Engineer: The target is a bacterial Ig-like domain-containing protein from Bacteroidota: MWIKKNADGSSNSFNFTPPSGSAAQVKEVLFPIAEVQVPAYAATLAVTIKQMETFLQPATLTGAVTINVTVDAQVTPGAKLHLKLTADGTQCIATIGTGFDAAAPDLTVAISSTVFKSYTYDGTAFVPS

The starting nanobody, numbered sequentially, is: QVQLVESGGGLVQPGGSLRLSCAASGSGLKILYTGWYRQAPGEQRESVASMDSDGNTNYADSVKGRFTISRDNAKNTVALQMNSLKPEDTAVYYCHANIALGRLKYQYWGQGTQVTVSS

Predicted starting complex, target first:
């Protein structure tokens, strides 16, 4: 039985009934556990990472932002975090803050531009991929 | 424990200058992102000036050309030089920093320093 943890804290379990005689092959077919979070702009975003793959796509930045992440207990090393940041009428600096490795640089999002950055959780912090 | 301590606030006449300073106290720290925010009574706190770990700066439009952020990594201090001050610059100014302690990052705020620009 495979468990999917939803962004709201609820869980789903997945069961597959394979065709007769192929049970061993089918149990290696897993649904990826992923979520998309689209928080509204705020000067500080406190995001909880609840899945093994997260797409974090805040609303268009209207100013500076600090991004802090907390990792739920079910999230293990190897988890992926994909950040998409979009600025419109002004250049914005995104501070890559708590929950990220100290070597992860802040991001400059140029006027009318989008920046993509990915991270891998190593059990202590999200490290740039 | 890391603490941010602001200094340099006060009363100044329009057109005057002030230099705010922020010292990060503690051992083994590295200032990554740092900046100054301000809040006037009844207003939301706004970013005034910031500097990332590479030294790239950003300024609010209302202060460009008048304010300059700088930092001294050896002393773990951040400064805001404020020139050509206007009454609308009156606010409590807060130092903010993203600080590395080893591999982990933490955000700190100072307690604020009052800047009053009045005749």
């Amino acid at each position: 039985m495979w468990i999917k943890k939803n962004a709201d804290g609820s869980s789903n379990s997945f069961n597959f009934t394979p065709p007769s005689g192929s049970a061993a092959q089918v149990k290696e077919v897993l649904f990826p556990i992923a979520e998309v979070q689209v928080p509204a702009y705020a000067a500080t975003l406190a995001v909880t990472i609840k899945q093994m793959e997260t797409f974090l796509q805040p609303a268009t930045l209207t100013g500076a932002v600090t991004i802090n992440v907390t990792v739920d207990a079910q999230v293990t090393p190897g988890a992926k975090l994909h950040l998409k940041l979009t600025a419109d009428g002004t250049q914005c600096i995104a501070t890559i803050g708590t929950g990220f490795d100290a070597a992860a640089p802040d991001l400059t999002v140029a006027i009318s531009s989008t920046v993509f950055k990915s991270y891998t959780y190593d059990g202590t912090a999200f490290v740039p991929s | 424990q890391v603490q941010l301590v602001e200094s340099g606030g006060g009363l100044v006449q329009p057109g005057g200058s002030l230099r705010l300073s922020c010292a990060a106290s503690g051992s083994g720290l590295k200032i990554l992102y740092t900046g100054w925010y301000r809040q006037a009574p009844g207003e939301q706190r706004e970013s005034v000036a910031s500097m990332d770990s590479d030294g790239n700066t950003n300024y609010a439009d209302s202060v460009k050309g008048r304010f300059t952020i700088s930092r001294d990594n050896a002393k773990n201090t951040v400064a805001l030089q404020m020139n050509s001050l206007k009454p609308e610059d009156t606010a409590v100014y807060y130092c903010h920093a993203n600080i590395a302690l080893g591999r982990l990052k933490y955000q700190y705020w100072g307690q604020g320093t009052q800047v009053t620009v009045s005749s």

Analyst: All structures and binding effects here are computed estimates, not measurements.

Engineer: Imagine a candidate with Leu32Asn and Asn98Ser. How does its affinity compare?

Analyst: It is predicted to be far lower, with no reliable pose. In the starting binder, CDR1's Leu32 grazes target Ala102, while CDR3's Asn98 rests against target Thr95 and hydrogen-bonds to the Ile96 backbone. Serine may be too short for that bond, but either edit could be responsible.

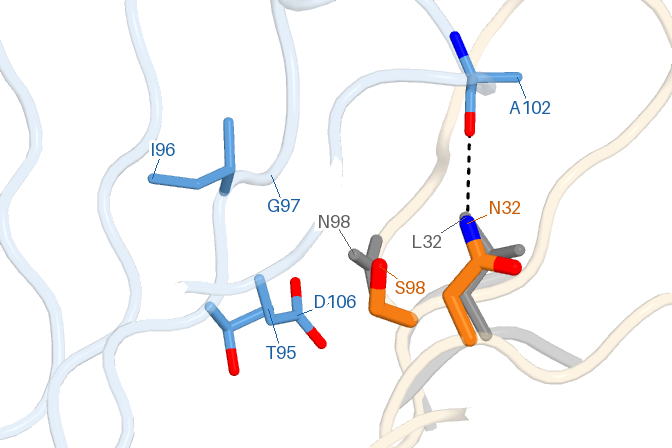
Leu32Asn and Asn98Ser near target Thr95, Ile96 and Ala102, with old side chains gray, new ones orange and target residues blue. Each close-up shows one of several predicted models, with close polar atoms joined by dashes; some don't hold up in repeat predictions, and the text doesn't count them.

Engineer: What affinity change is expected for Leu32Ile alone?

Analyst: A predicted decrease, and the pose is uncertain. Isoleucine branches closer to the backbone and might disturb CDR1; leucine's faint contact with target Ala102 explains little.

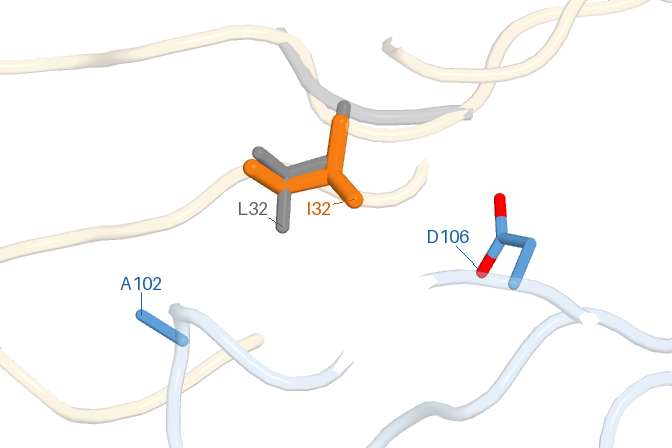
Leu32Ile near target Ala102 and Asp106.

Engineer: What does Tyr33Pro do to complex formation?

Analyst: It is predicted to disfavour it strongly. The binder's Tyr33 lies against target Ile93, Thr95 and Asp106. Proline removes that ring and constrains the CDR1 backbone, which may be why no dependable pose emerges.

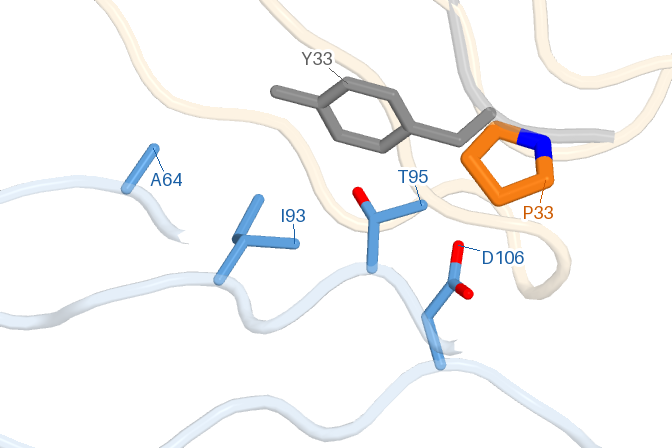
Tyr33Pro near target Ile93, Thr95 and Asp106.

Engineer: Does Tyr106Leu weaken the interaction?

Analyst: Yes, greatly in the prediction, leaving the pose unresolved. Tyr106 in CDR3 only brushes target Thr98, so its ring may matter more for supporting the binder's own loop.

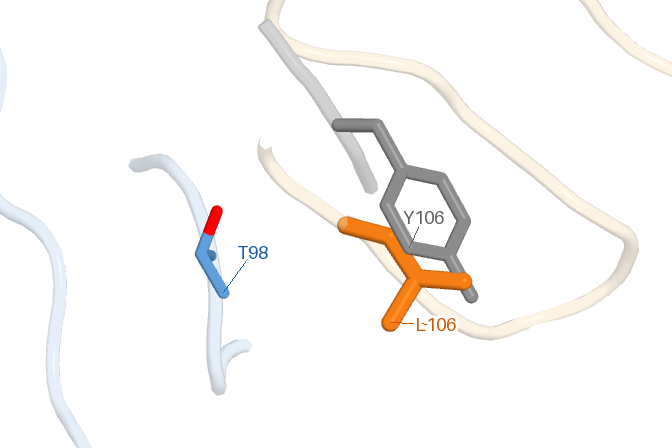
Tyr106Leu beside target Thr98.

Engineer: Does Ser53Tyr improve affinity?

Analyst: No, predicted affinity is steady. Serine at this CDR2 position just reaches target Asp106, and tyrosine finds no consistent partner, so the extra bulk apparently adds nothing. The starting design remains the current lead.

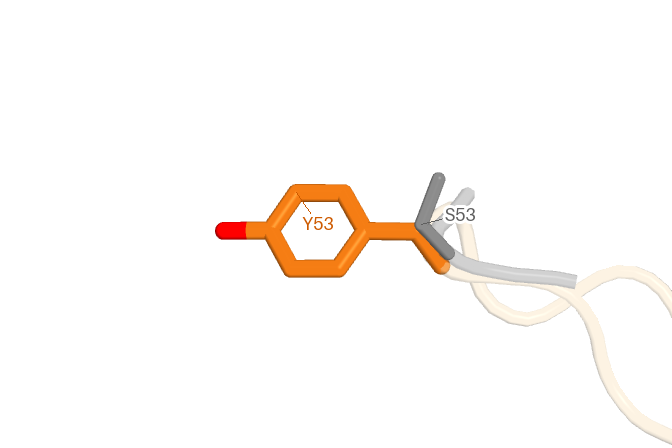
Ser53Tyr, with no target residue close enough to draw.

Engineer: Should Gly102Thr go into affinity maturation?

Analyst: No, it is predicted to undermine binding badly, with no trustworthy pose. The binder's Gly102 hardly meets target Ala102, but glycine allows backbone angles other residues resist, and CDR3 may need them.

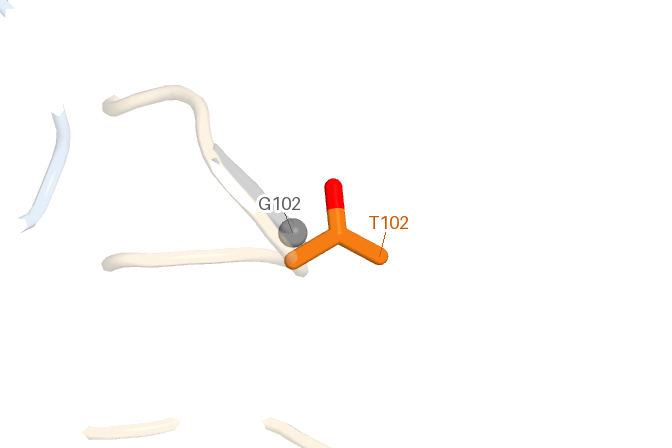
Gly102Thr, with no target residue close enough to draw.

Engineer: How does a candidate with Leu32Arg and Asn58Tyr compare with the current lead?

Analyst: Its predicted affinity is lower. The edits replace a glancing CDR1 contact with target Ala102 and CDR2's packing against target Ile93. Both side chains grow, but without a settled pose or separate edits, I cannot assign the loss.

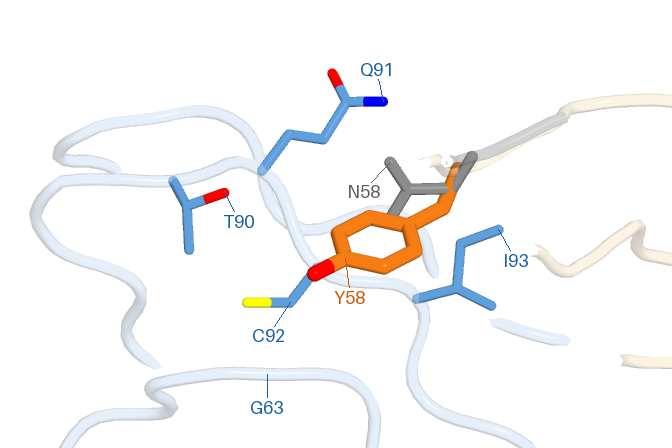
Asn58Tyr near target Gln91, Cys92 and Ile93.

Engineer: What change is expected from Lys105Trp?

Analyst: A large predicted decrease, with no convincing pose. Lys105 in CDR3 hydrogen-bonds to the backbones of target Ile96, Asp101 and Ala104, and lies along Gly97, Asp101 and Ala102. A flexible chain ending in an ammonium group suits a cluster of backbone carbonyls; a rigid indole probably cannot substitute.

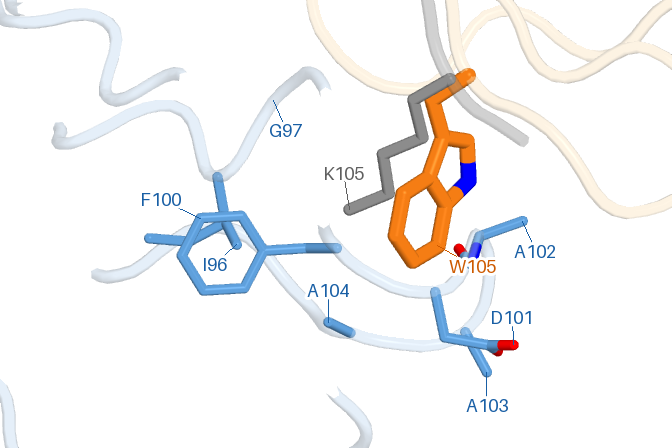
Lys105Trp, laid onto the earlier design's pose, amid target Ile96, Gly97, Asp101 and Ala104.

Engineer: How does Tyr33Gln affect complex formation?

Analyst: It is predicted to favour it, and this becomes the current lead. Glutamine keeps the packing on target Thr95 but gives up Ile93 and Asp106. Those losses don't explain a gain; perhaps a slimmer, flexible polar chain fits this strand surface more easily.

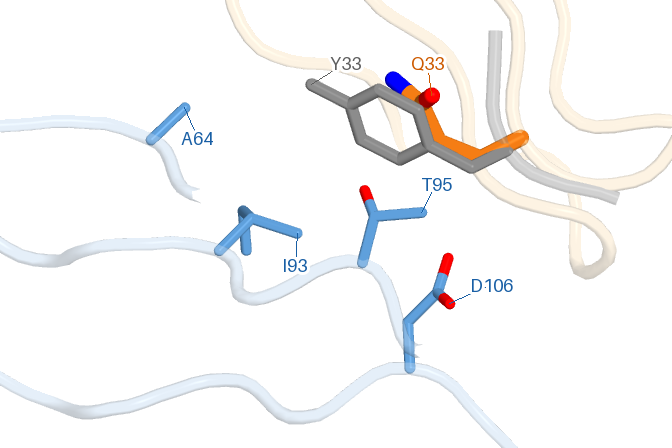
Tyr33Gln near target Ile93, Thr95 and Asp106.

Engineer: Do Leu32Ser and Gln33Tyr together weaken the interaction?

Analyst: Yes, the prediction is weaker. The binder's Ser32 skims target Asp106 instead of Ala102. The restored tyrosine packs against target Ile93 and Thr95, and its backbone bonds to Asp106. Binder Asp52 gains contacts too, but Lys105 loses its bond to the target Asp101 backbone. The decline agrees with the earlier preference for glutamine, though serine may contribute.

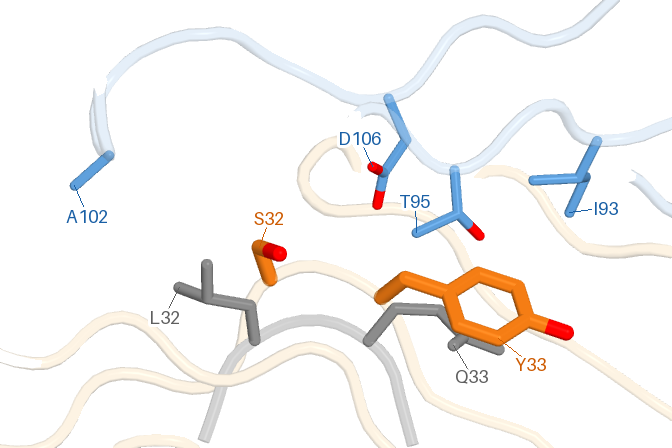
Leu32Ser and Gln33Tyr near target Ile93, Thr95, Ala102 and Asp106.

Engineer: Does Leu32Ser with Lys105Ser improve affinity?

Analyst: No, predicted affinity drops sharply, and the pose is unreliable. Serine is probably too short to reach the target Ile96, Asp101 and Ala104 backbones that lysine bridges. The light contact between binder Leu32 and target Ala102 also changes, so the edits cannot be separated.

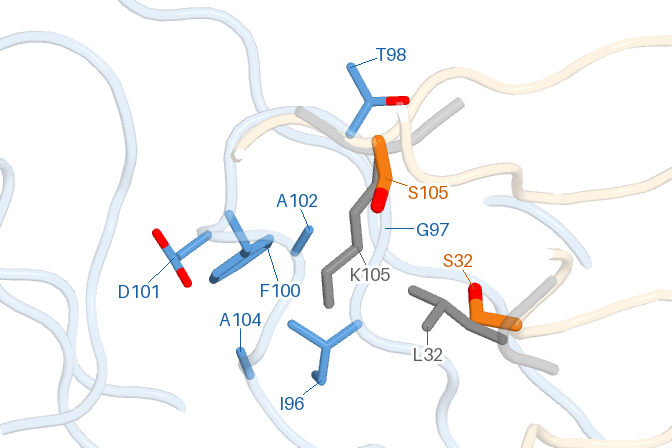
Leu32Ser and Lys105Ser near target Ile96, Asp101, Ala102 and Ala104.

Engineer: Should Gly102Ala and Leu104Met go forward?

Analyst: No, predicted binding suffers heavily. The binder's new alanine still only grazes target Ala102, while methionine settles against target Thr124, which leucine merely brushed. However, binder Lys105 loses its bond to the target Asp101 backbone, and binder Gln107 leaves target Thr66. CDR3 may have shifted, through either edit.

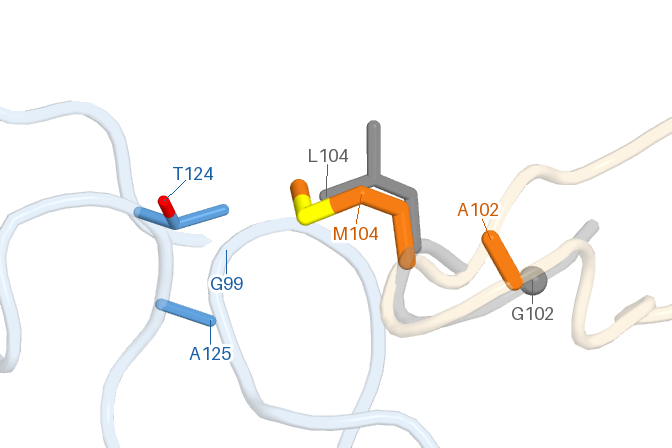
Gly102Ala and Leu104Met near target Gly99, Thr124 and Ala125.

Engineer: Imagine the current lead with Gln33Arg and Leu104Ser. How does affinity compare?

Analyst: It is predicted to be higher, and both edits carry forward. Arginine trades target Thr95 for packing on Ile93 and a salt bridge to Asp106, pairing its long stem with a hydrophobic residue and its charge with an acid. Serine retains only a faint contact with target Ala102, while binder Tyr106 now packs against target Thr98. The salt bridge is a plausible cause, but neither edit is isolated.

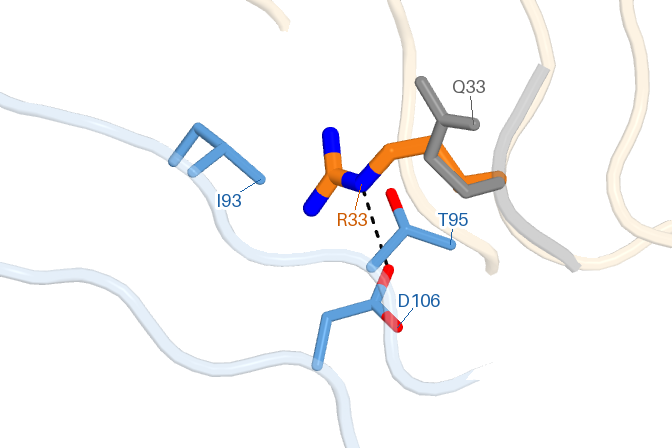
Gln33Arg near target Ile93, Thr95 and Asp106.

Engineer: What is expected from Tyr106Leu on this background?

Analyst: A predicted decrease. Leucine barely reaches target Thr98, where tyrosine packed. Binder Gln107 gains a bond to that threonine, but binder Asn98 leaves target Thr95, and binder Lys105 loses target Phe100 and its Asp101 backbone bond. This again suggests the ring helps position CDR3.

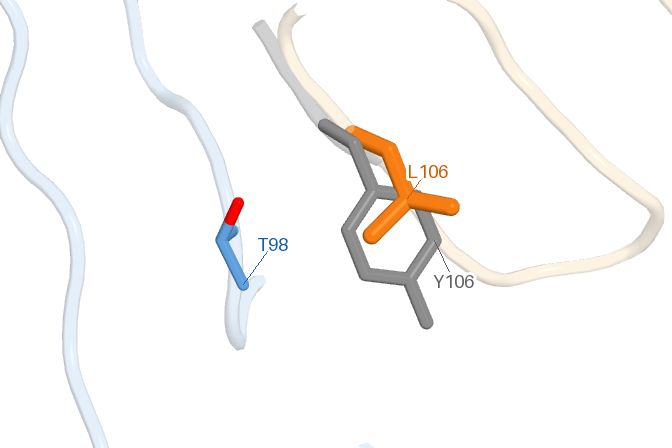
Tyr106Leu beside target Thr98.

Engineer: What does Gly102Leu do to complex formation?

Analyst: It is predicted to be strongly disfavoured, with no credible pose. The binder's glycine has only a marginal contact with target Ala102 to lose, so, as with threonine, I suspect the loop tolerates a side chain poorly here.

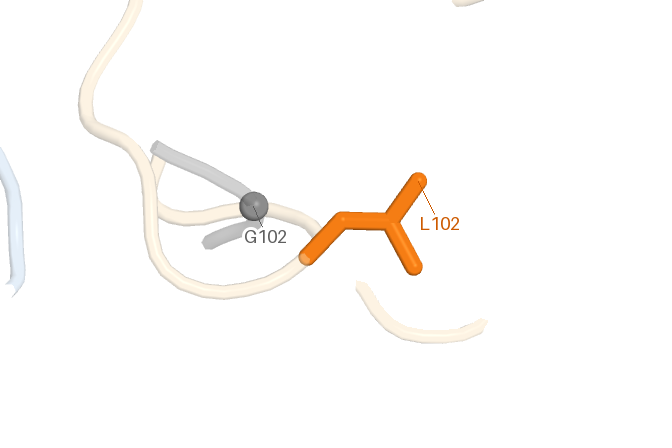
Gly102Leu, with no target residue close enough to draw.

Engineer: Does Leu32Arg alone weaken the interaction?

Analyst: No, it is predicted to tighten, giving a new current lead. Where leucine grazed target Ala102, arginine packs against Ala103. Binder Asn98 gains a bond to the target Ile96 backbone, and binder Ser104 to those of Gly99 and Phe100, although binder Lys105 loses its Phe100 packing. Arginine's reach may help seat the loops. It fared worse alongside Asn58Tyr, but that background also differed.

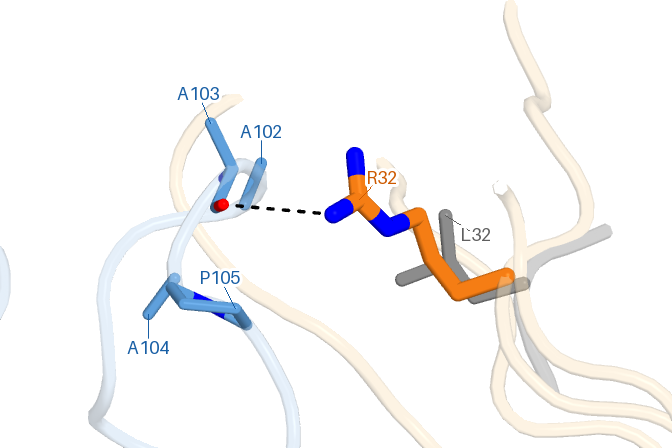
Leu32Arg near target Ala102, Ala103, Ala104 and Pro105.

Engineer: Does Arg33Asn improve affinity?

Analyst: No, predicted affinity falls steeply, and no firm pose remains. Arginine packs on target Ile93 and pairs with Asp106; asparagine is shorter and uncharged. Since neutral glutamine did well earlier, reach may matter as well as charge.

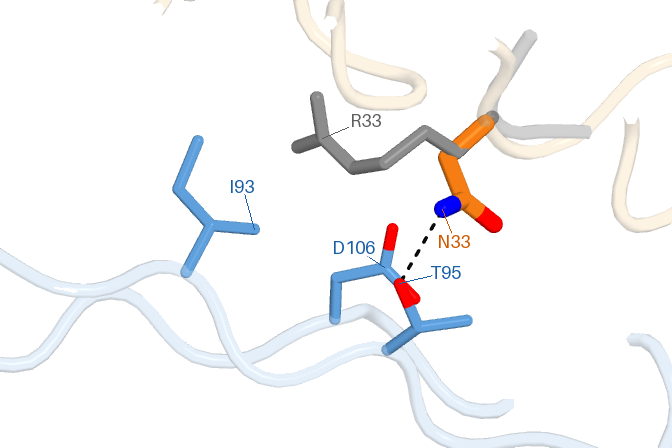
Arg33Asn near target Ile93, Thr95 and Asp106.

Engineer: Should Asn58Tyr go into the current lead?

Analyst: No, it is predicted to undermine binding. The binder's asparagine lightly meets target Gln91 and Ile93, while tyrosine only skims Ile93. The ring buys no packing, though so small a contact change hardly explains the loss.

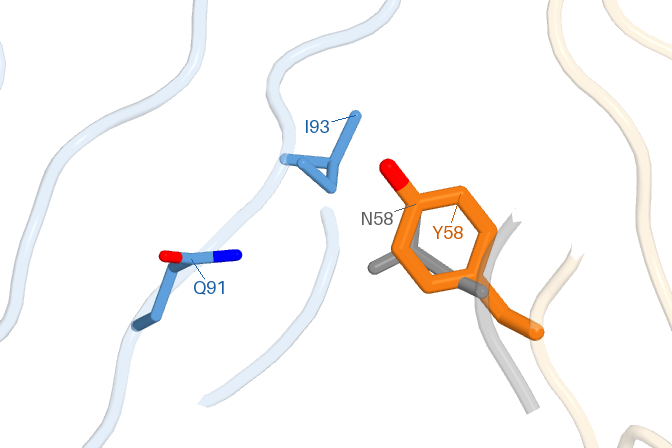
Asn58Tyr near target Gln91 and Ile93.

Engineer: Which design is best overall?

Analyst: The one carrying Leu32Arg, Tyr33Arg and Leu104Ser, which has a confidently modelled interface and is predicted to bind far better than the start: QVQLVESGGGLVQPGGSLRLSCAASGSGLKIRRTGWYRQAPGEQRESVASMDSDGNTNYADSVKGRFTISRDNAKNTVALQMNSLKPEDTAVYYCHANIALGRSKYQYWGQGTQVTVSS

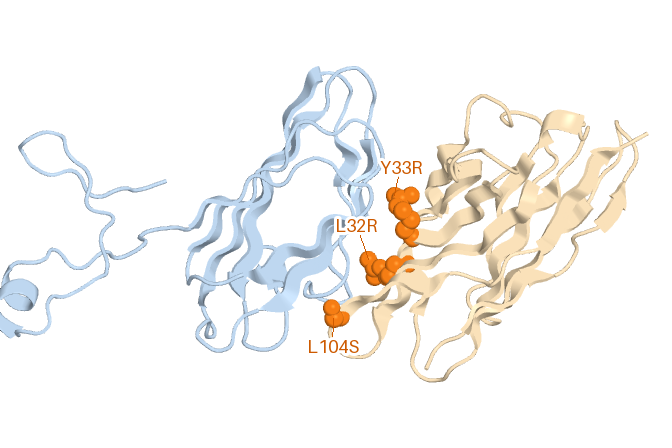
The whole final complex, with the target pale blue, the binder pale orange and side chains differing from the start as orange spheres.

Engineer: What does this target want from a binder?

Analyst: The predictions favour a CDR3 that hydrogen-bonds to the target's exposed backbone from Ile96 to Ala104. Binder Lys105 is central, with Asn98 and a small polar Ser104 adding bonds. Binder Arg103 forms salt bridges with target Asp101 and Asp122, and binder Gln107 meets Thr66 and Asn68, though neither is varied here. Glycine at binder position 102 and an aromatic ring at 106 appear to support the loop.

In CDR1, they favour long, flexible side chains: Arg32 against target Ala103, and Arg33 spanning target Ile93 and Asp106. On the binder, they argue against proline or asparagine at 33, isoleucine at 32, tyrosine at 58, leucine at 106, and replacing Gly102 or Lys105.